# A nanobody against an antibiotic biosynthesis monooxygenase family protein

The starting design is a 117-residue nanobody that sits across helices, strands and a loop of its target, an antibiotic biosynthesis monooxygenase family protein from uncultured Cohaesibacter sp. All structures and binding outcomes here are computed predictions, not assay results.

Target: MKRRMKRARSKTPGRPASRHSVKQNGDKTMYVAMNRFLVKKGFEEAFESIWANRESKLTDMDGFLHFDLLKGDETEDGYVLYASHAIWRDEDSFTGWTKSAQFRESHARVKPTVEYKGRPNLELFTAVEGLSIKNWDA

Starting binder: DVQLVESGGGVVQPGGSLRLSCVASGYGFVLYDFGWYRQAPGKEREKVAHISYWGITDYADSAKGRFTISRDESKNTVYLQMNSLRPEDTAAYYCRADLNAKPADYWGQGTLVTVSS

In silico complex, binder last:
């Protein structure tokens, strides 16, 4: 079981469900962006380094909720599956990110040489209304 | 939506070089895959080179070793460096942008490359 290393700073003041304005994010119209990569075994460290120091650019963005770089199993032909996994409050927040200087700056960096199988796949999802379940504090 | 404007075409001698540019306007440049295609008179348009939003490249056999596609996110520009040009490279060259996650593609107006002595 993976231990959660999430800092307490992920909680924000003013998220009551009671008397205050009901500003719910993500659970009705949450928007998820995923990129899938098949990385040749031996290039994992180089590939993972591309994602280092990205936290500060993302946490500045309105509507950014969560990011993981996910690592899967090695395929039989010698590749490791990776997925970047970003959760946004809504599609407009994701679109705002793609138009931002922070997005451009994060994607203008020179990347180390990595061998891939094929091209990465960008996949975009809207949460199905009424079917989201959240238990972040479990 | 993205709009594409090609430039850099011209007349060059066999063995010469040209660099084509494709400037993209609109939002989301870094999300798009880009390609260079060409069409000679009386022929079908064919892929020459492709670069994904992540920078992974792919080339037609006729272009391998001679042509290099690249992208510069800071200038919203895609390049095709063409070296060792041959008369059979004479064609109108078109830039294409496509969004991997959604069915949308866009084309530029084209730039003419003529390779002759």
């Amino acid at each position: 079981m993976k231990r959660r290393m999430k800092r307490a700073r992920s909680k924000t003041p003013g998220r009551p469900a009671s008397r205050h304005s009901v500003k719910q994010n993500g659970d009705k119209t949450m928007y998820v962006a995923m990129n899938r990569f098949l990385v040749k075994k031996g290039f994992e460290e180089a590939f993972e380094s591309i994602w280092a120091n990205r936290e500060s650019k993302l946490t500045d963005m309105d509507g950014f909720l969560h990011f993981d770089l996910l690592k899967g199993d090695e395929t039989e032909d010698g590749y490791v599956l990776y997925a970047s996994h970003a959760i946004w409050r809504d599609e407009d927040s994701f679109t705002g990110w793609t138009k931002s200087a922070q997005f451009r700056e994060s994607h203008a960096r020179v990347k180390p040489t990595v061998e891939y199988k094929g091209r990465p796949n960008l996949e975009l999802f809207t949460a199905v209304e009424g079917l989201s379940i959240k238990n972040w504090d479990a | 939506d993205v709009q594409l404007v090609e430039s850099g075409g011209g007349v060059v001698q066999p063995g010469g070089s040209l660099r084509l540019s494709c400037v993209a306007s609109g939002y989301g440049f870094v999300l798009y895959d880009f390609g260079w295609y060409r069409q000679a008179p009386g022929k079908e348009r064919e892929k020459v080179a492709h670069i994904s939003y992540w920078g992974i490249t792919d080339y037609a056999d006729s272009a391998k070793g001679r042509f290099t596609i690249s992208r510069d996110e800071s200038k919203n520009t895609v390049y095709l460096q063409m070296n060792s040009l041959r008369p059979e490279d004479t064609a109108a060259y078109y830039c294409r942008a496509d969004l991997n996650a959604k069915p949308a593609d866009y084309w530029g107006q084209g730039t003419l490359v003529t390779v002759s002595s």

Numbering is sequential along each chain, not by antibody convention. In the binder's CDR1, Tyr27, Val30 and Leu31 rest on the target's helical surface from Thr95 to His107, while Asp33 forms a salt bridge with target Arg119. CDR2 places Trp54 in a largely hydrophobic target pocket, and CDR3 meets target Leu122 and Leu124. Each variant is built on and compared with the baseline, the best design so far.

## 1. Y53H+N100Q

The model suggests that Y53H+N100Q leaves affinity higher than before. His53 keeps the tyrosine's hydrogen bond to target Asn35. Gln100 retains the bond to the target's Leu122 backbone and, probably through its extra length, also bonds to the Pro120 backbone and touches Arg119. Both changes enter the baseline.

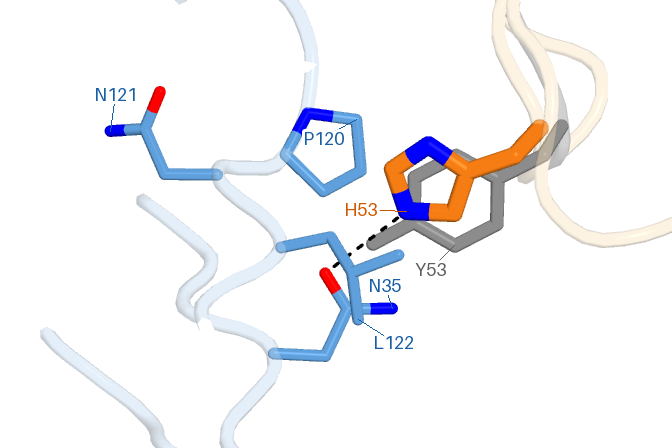
Y53H near target Asn35, Pro120 and Leu122, with the old side chain gray, the new one orange and target residues blue. Throughout, dashed lines are the polar contacts of just the one model drawn; only those that persist from model to model count as bonds in the text.

## 2. G28L+H50E

G28L+H50E is predicted to improve affinity. Leu28 grazes target Thr98, where glycine had no stable contact, but Glu50 gives up histidine's hydrogen bond to target Arg119, and binder Lys102 loses its salt bridge to target Glu91. These contacts do not explain the gain. Both changes are carried forward.

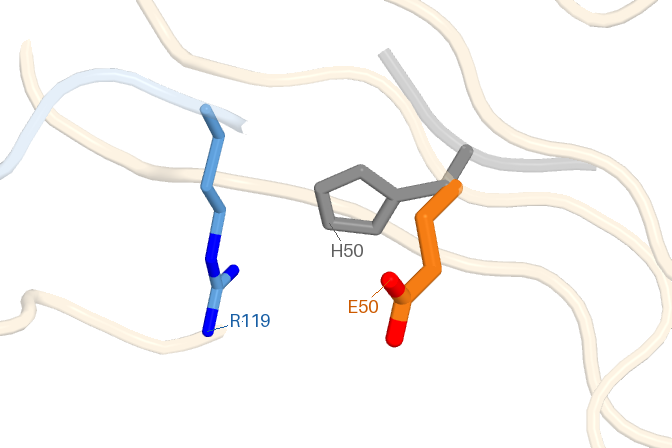
H50E beside target Arg119.

## 3. L28Q+W54L+Q100Y

For L28Q+W54L+Q100Y, the computed binding verdict is unfavorable. Gln28 gains a hydrogen bond to target Thr95, but Leu54 loses tryptophan's contacts with target Ile50, Trp51, Lys111 and Tyr116, and Tyr100 drops glutamine's backbone bonds. The losses likely outweigh the gain.

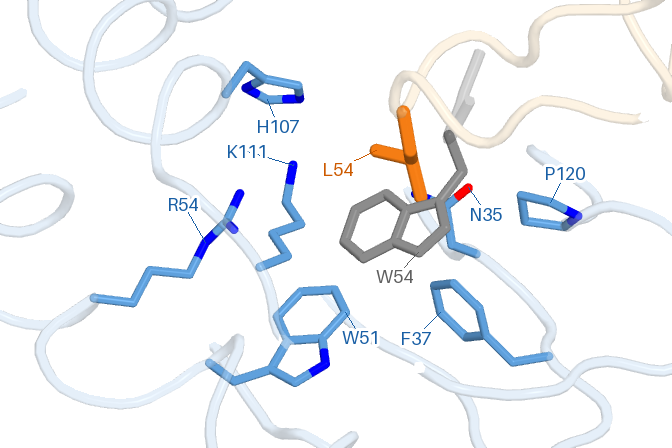
W54L among target Asn35, Phe37, Trp51 and Pro120.

## 4. L31M+D98Y+A101L

The L31M+D98Y+A101L variant is modelled as destabilizing for binding. Met31 loses target Phe94 and Thr98, and position 101 shifts from target Leu124 to Glu123. Neutral Tyr98 replaces a salt bridge to target Arg119 with a hydrogen bond. Binder Glu50 now pairs with that arginine, apparently without compensating, and Gln100 loses its backbone bonds.

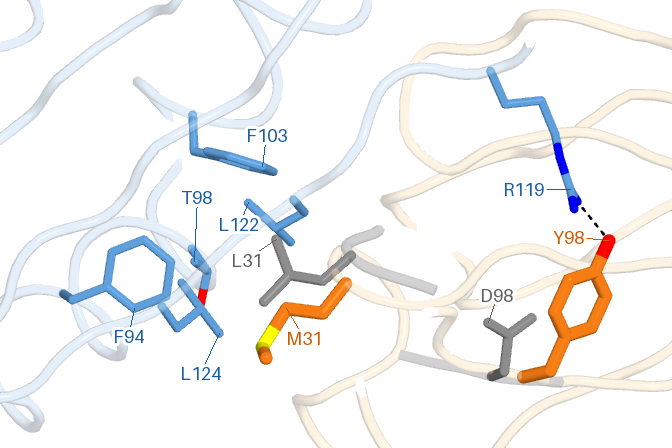
L31M+D98Y with target Phe94, Thr98, Arg119 and Leu122.

## 5. L28P+D33E+I56V

The predicted grip of L28P+D33E+I56V on the target loosens. Pro28 and Val56 preserve the earlier contacts, and Glu33 still pairs with target Arg119. However, binder Glu50 replaces Asp98 at that arginine, and Gln100 loses its bond to target Pro120. The longer acid may disturb this polar network.

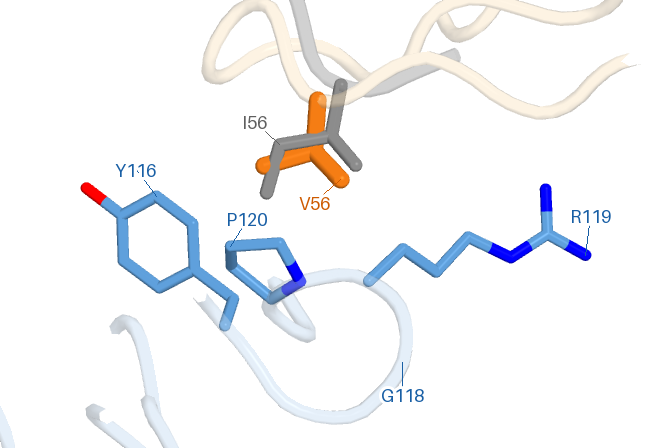
I56V beside target Tyr116, Arg119 and Pro120.

## 6. W54F+I56F

For W54F+I56F, the predicted binding outlook is strongly negative. Phe54 stays in the pocket but loses target Ile50 and Tyr116; without an indole NH, it cannot repeat tryptophan's hydrogen bond to the latter. Phe56 adds contacts with target Phe37 and Arg119, which seem a poor substitute.

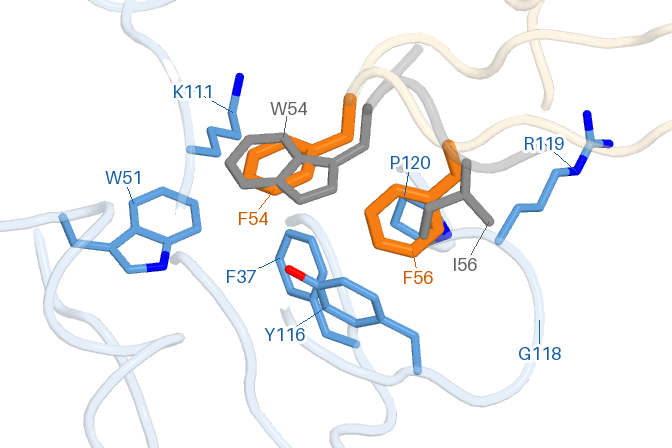
W54F+I56F among target Phe37, Trp51, Tyr116 and Pro120.

## 7. Y27L+S52N+L99V

The model suggests that Y27L+S52N+L99V leaves affinity far lower. In the baseline, Tyr27 meets target Lys99, Ser52 lies against target Arg119, and Leu99 brushes target Leu122. The variant cannot be placed reliably, so its contacts offer no explanation.

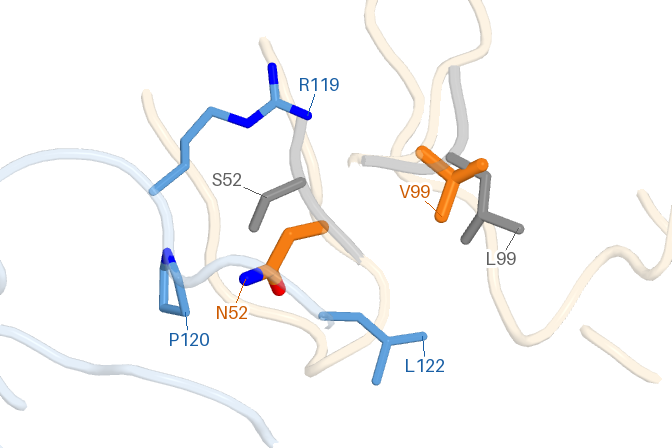
S52N+L99V near target Arg119, Pro120 and Leu122.

## 8. Y27P+V30R+S52R

Y27P+V30R+S52R is expected to weaken affinity greatly. The replaced residues touch target Lys99, Phe103 and Arg119, respectively, and the variant has no dependable binding geometry. Repulsion between the new arginines and target Arg104 and Arg119 is plausible, as is loop distortion by proline.

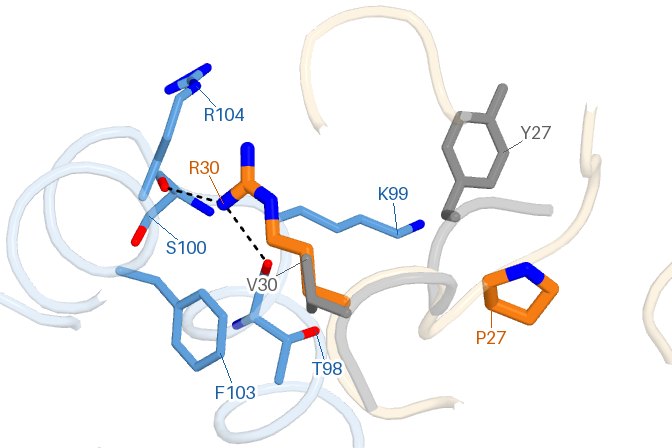
Y27P+V30R near target Lys99, Phe103 and Arg104.

## 9. I56N+L99F

For I56N+L99F, the computed binding verdict is about neutral. Polar Asn56 only skims target Tyr116 and Pro120, where isoleucine sat firmly. Phe99 settles against target Leu124, whereas leucine only brushed Leu122. A loss and a gain may cancel; neither change is kept.

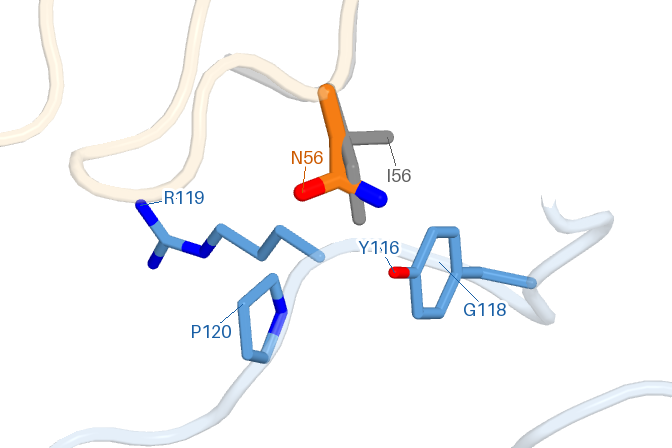
I56N beside target Tyr116, Gly118 and Pro120.

## 10. L28Y+D33E

The L28Y+D33E variant is modelled as strongly destabilizing for binding. Tyr28 makes fuller contact than leucine, covering target Thr95 and Thr98. Yet, as in variant 5, Glu33 comes with the loss of binder Asp98's salt bridge and Gln100's bond to target Pro120. The repetition casts suspicion on D33E without isolating it.

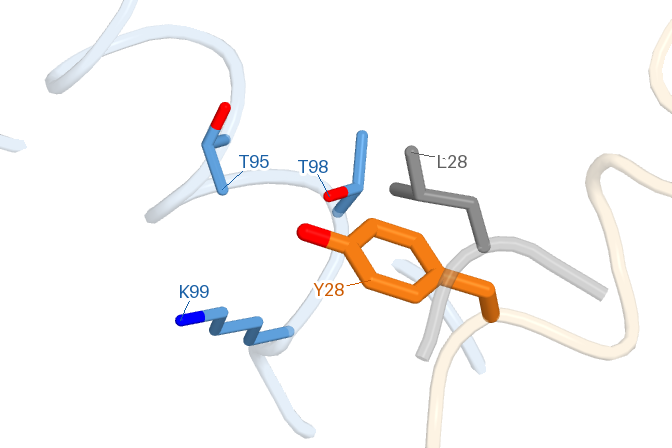
L28Y with target Thr95, Thr98 and Lys99.

## 11. V30P+L99F+A101P

The predicted grip of V30P+L99F+A101P tightens greatly. Pro30 extends valine's contact with target Phe103 to Arg104 and His107. Pro101 covers target Leu122 as well as Leu124, and Phe99 lightly touches both. The prolines may stiffen their loops while adding nonpolar contact, though no change is tested alone. All three join the baseline.

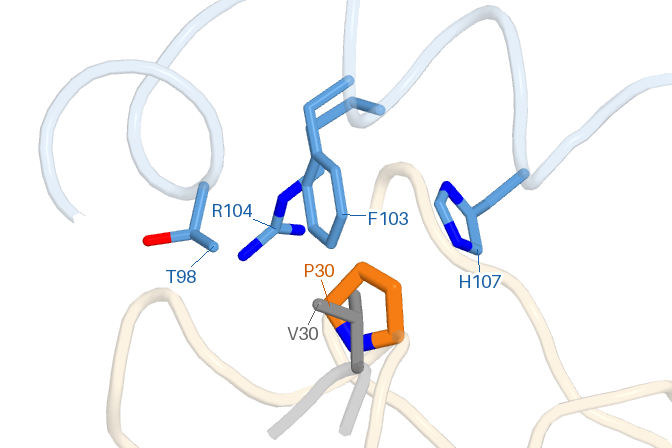
V30P beside target Phe103, Arg104 and His107.

## 12. W54K+P101S

For W54K+P101S, the predicted binding outlook is very poor, and no trustworthy placement emerges. Lysine would bring a charge into tryptophan's hydrophobic pocket near target Lys111, while serine would remove the ring resting on target Leu122 and Leu124. Either could contribute.

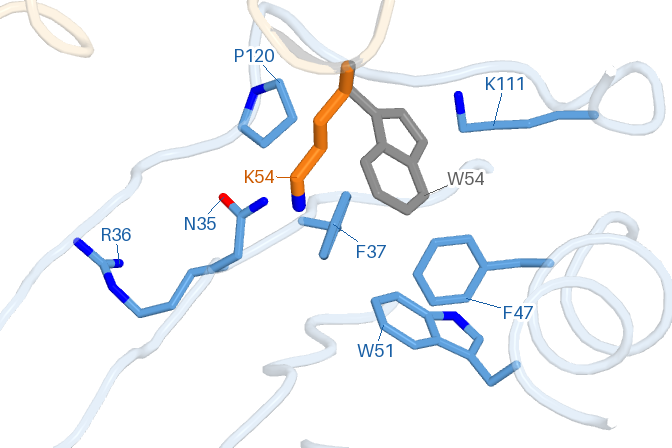
W54K laid onto the earlier design's pose, among target Phe37, Trp51, Lys111 and Pro120.

## 13. L31Q+F99M

The model suggests that L31Q+F99M leaves affinity much lower. Gln31 touches target Thr98 instead of Phe103 and Leu122, and Met99 loses phenylalanine's light contacts. A polar amide probably suits this oily patch less well than leucine does.

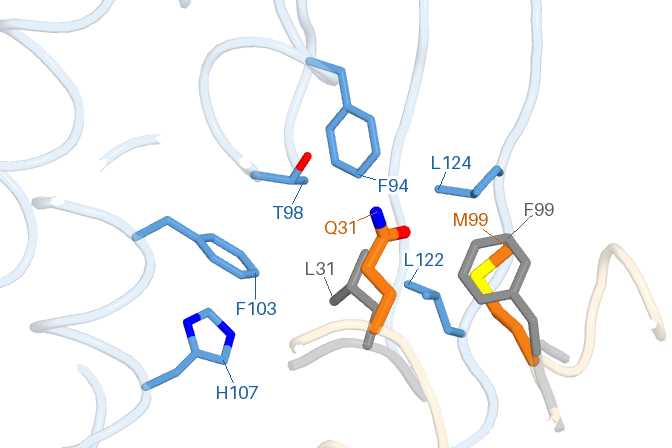
L31Q+F99M near target Thr98, Phe103, Leu122 and Leu124.

## 14. Y27H+D98G+P101G

Y27H+D98G+P101G is predicted to weaken affinity sharply. His27 gains a hydrogen bond to target Thr98 but leaves Thr95. The glycines forfeit the salt bridge to target Arg119 and the contact with Leu122 and Leu124, and may also make CDR3 too flexible.

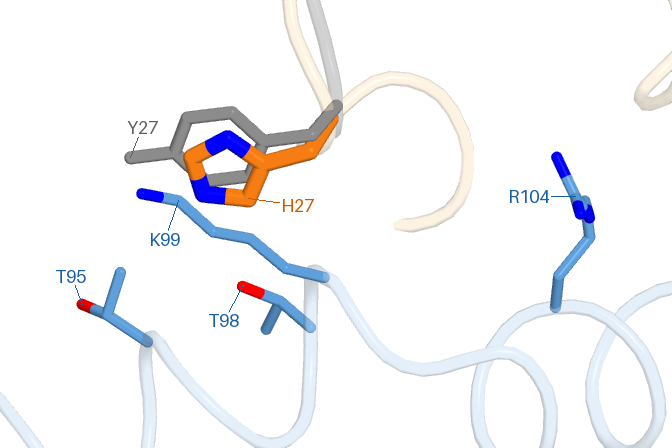
Y27H with target Thr95, Thr98 and Lys99.

## 15. P30D+L31I+Q100N

For P30D+L31I+Q100N, the computed binding verdict is highly unfavorable. Ile31 adds target Phe94, but Asp30 loses target Arg104 and His107. The shorter Asn100 bonds to target Asn121 instead of the Pro120 and Leu122 backbone. Weaker contact at both sites probably dominates.

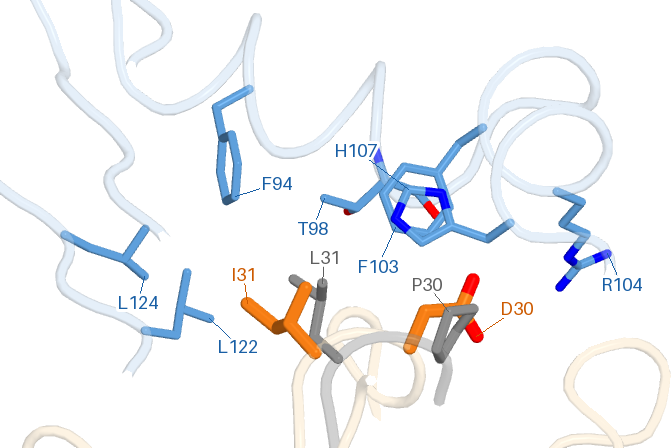
P30D+L31I among target Phe94, Phe103, Arg104 and His107.

## 16. G26D+F29L+L31E

The G26D+F29L+L31E variant is modelled as severely destabilizing for binding. Positions 26 and 29 lose their faint contact with target Arg104. Glu31 hydrogen-bonds to target Thr98 but leaves Leu122, while binder Tyr27 and Leu28 lose helix contacts. A carboxylate against target Phe103 is likely costly to desolvate.

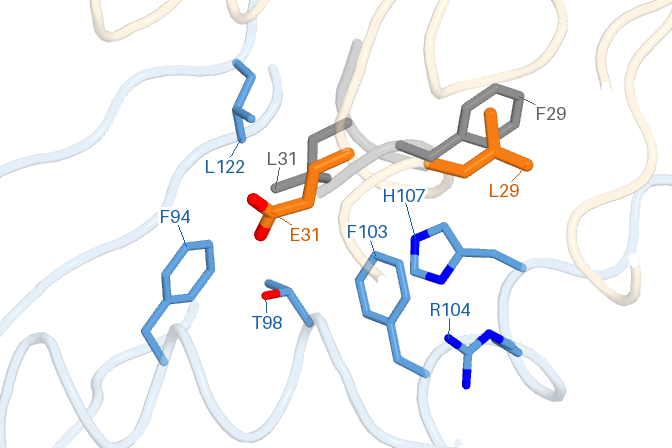
F29L+L31E near target Thr98, Phe103, Arg104 and Leu122.

## 17. G26T+L31G

The expected grip of G26T+L31G loosens. Thr26 loses the slight touch on target Arg104, and Gly31 leaves target Phe103 and only grazes Leu122. Binder Pro30 also loses target Arg104 and His107, suggesting that Leu31 may help seat its neighbor.

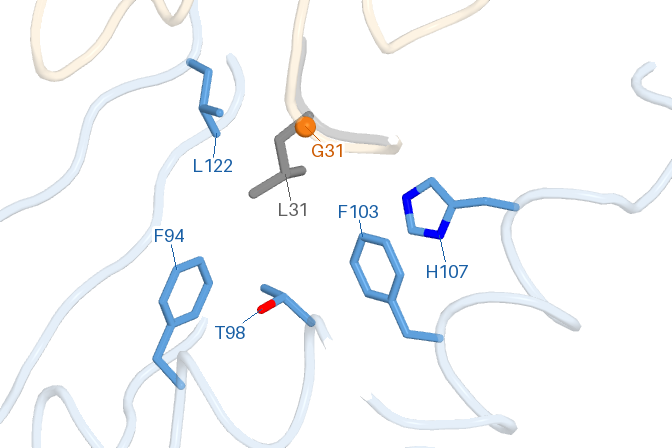
L31G with target Phe94, Phe103 and Leu122.

## 18. Y27K+W54Q

For Y27K+W54Q, the predicted binding outlook is negative. Lys27 keeps none of tyrosine's helix contacts. Gln54 touches target Asn35, Phe37 and Pro120 but loses the rest of the pocket, including the Tyr116 bond. The binder shifts, consistent with these aromatic residues holding it in place.

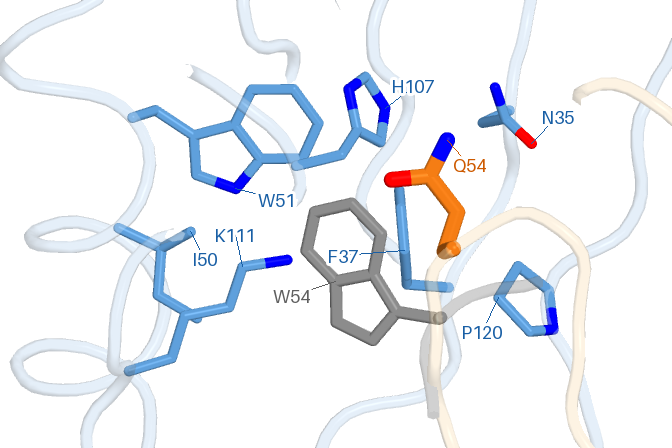
W54Q among target Asn35, Phe37, Trp51 and Pro120.

## What the target wants

The best design is variant 11, predicted to bind far better than the start. It carries G28L+V30P+H50E+Y53H+L99F+N100Q+A101P, and its interface is modelled with confidence.

Final binder: DVQLVESGGGVVQPGGSLRLSCVASGYLFPLYDFGWYRQAPGKEREKVAEISHWGITDYADSAKGRFTISRDESKNTVYLQMNSLRPEDTAAYYCRADFQPKPADYWGQGTLVTVSS

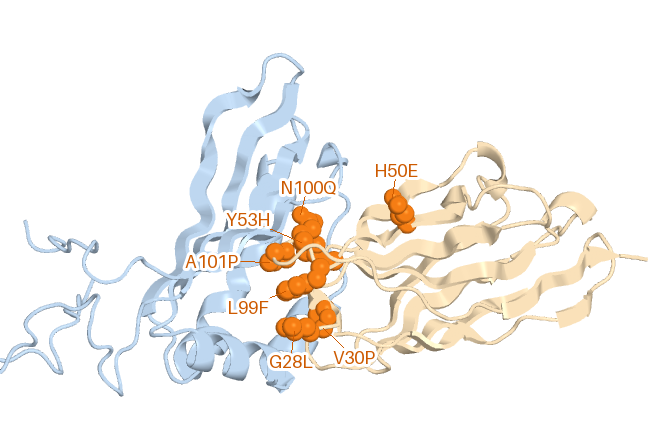
The final complex, with the target pale blue, the binder pale orange and side chains that differ from the start as orange spheres.

Because changes come in groups, preferences at single positions are inferences. The predictions favor tryptophan at binder position 54, filling the target pocket of Phe37, Ile50, Trp51, Lys111 and Pro120 and hydrogen-bonding to Tyr116, with nonpolar Ile56 alongside. Against the target's helices, they favor aromatic Tyr27, compact Pro30 and hydrophobic Leu31. Binder Pro101 suits the target's Leu122 and Leu124.

The favored polar contacts appear to depend on length. The binder's short acids, Asp33 and Asp98, share target Arg119, while its longer amide, Gln100, reaches the target backbone at Pro120 and Leu122. Binder His53 bonds to target Asn35, and framework Glu73 and Asn76 to target Arg104.

The predictions disfavor variants that shrink Trp54, replace Tyr27 or Leu31, lengthen Asp33, put a charge at position 30, or remove Asp98 or Pro101. New contacts elsewhere generally fail to make up for disturbing these binder positions.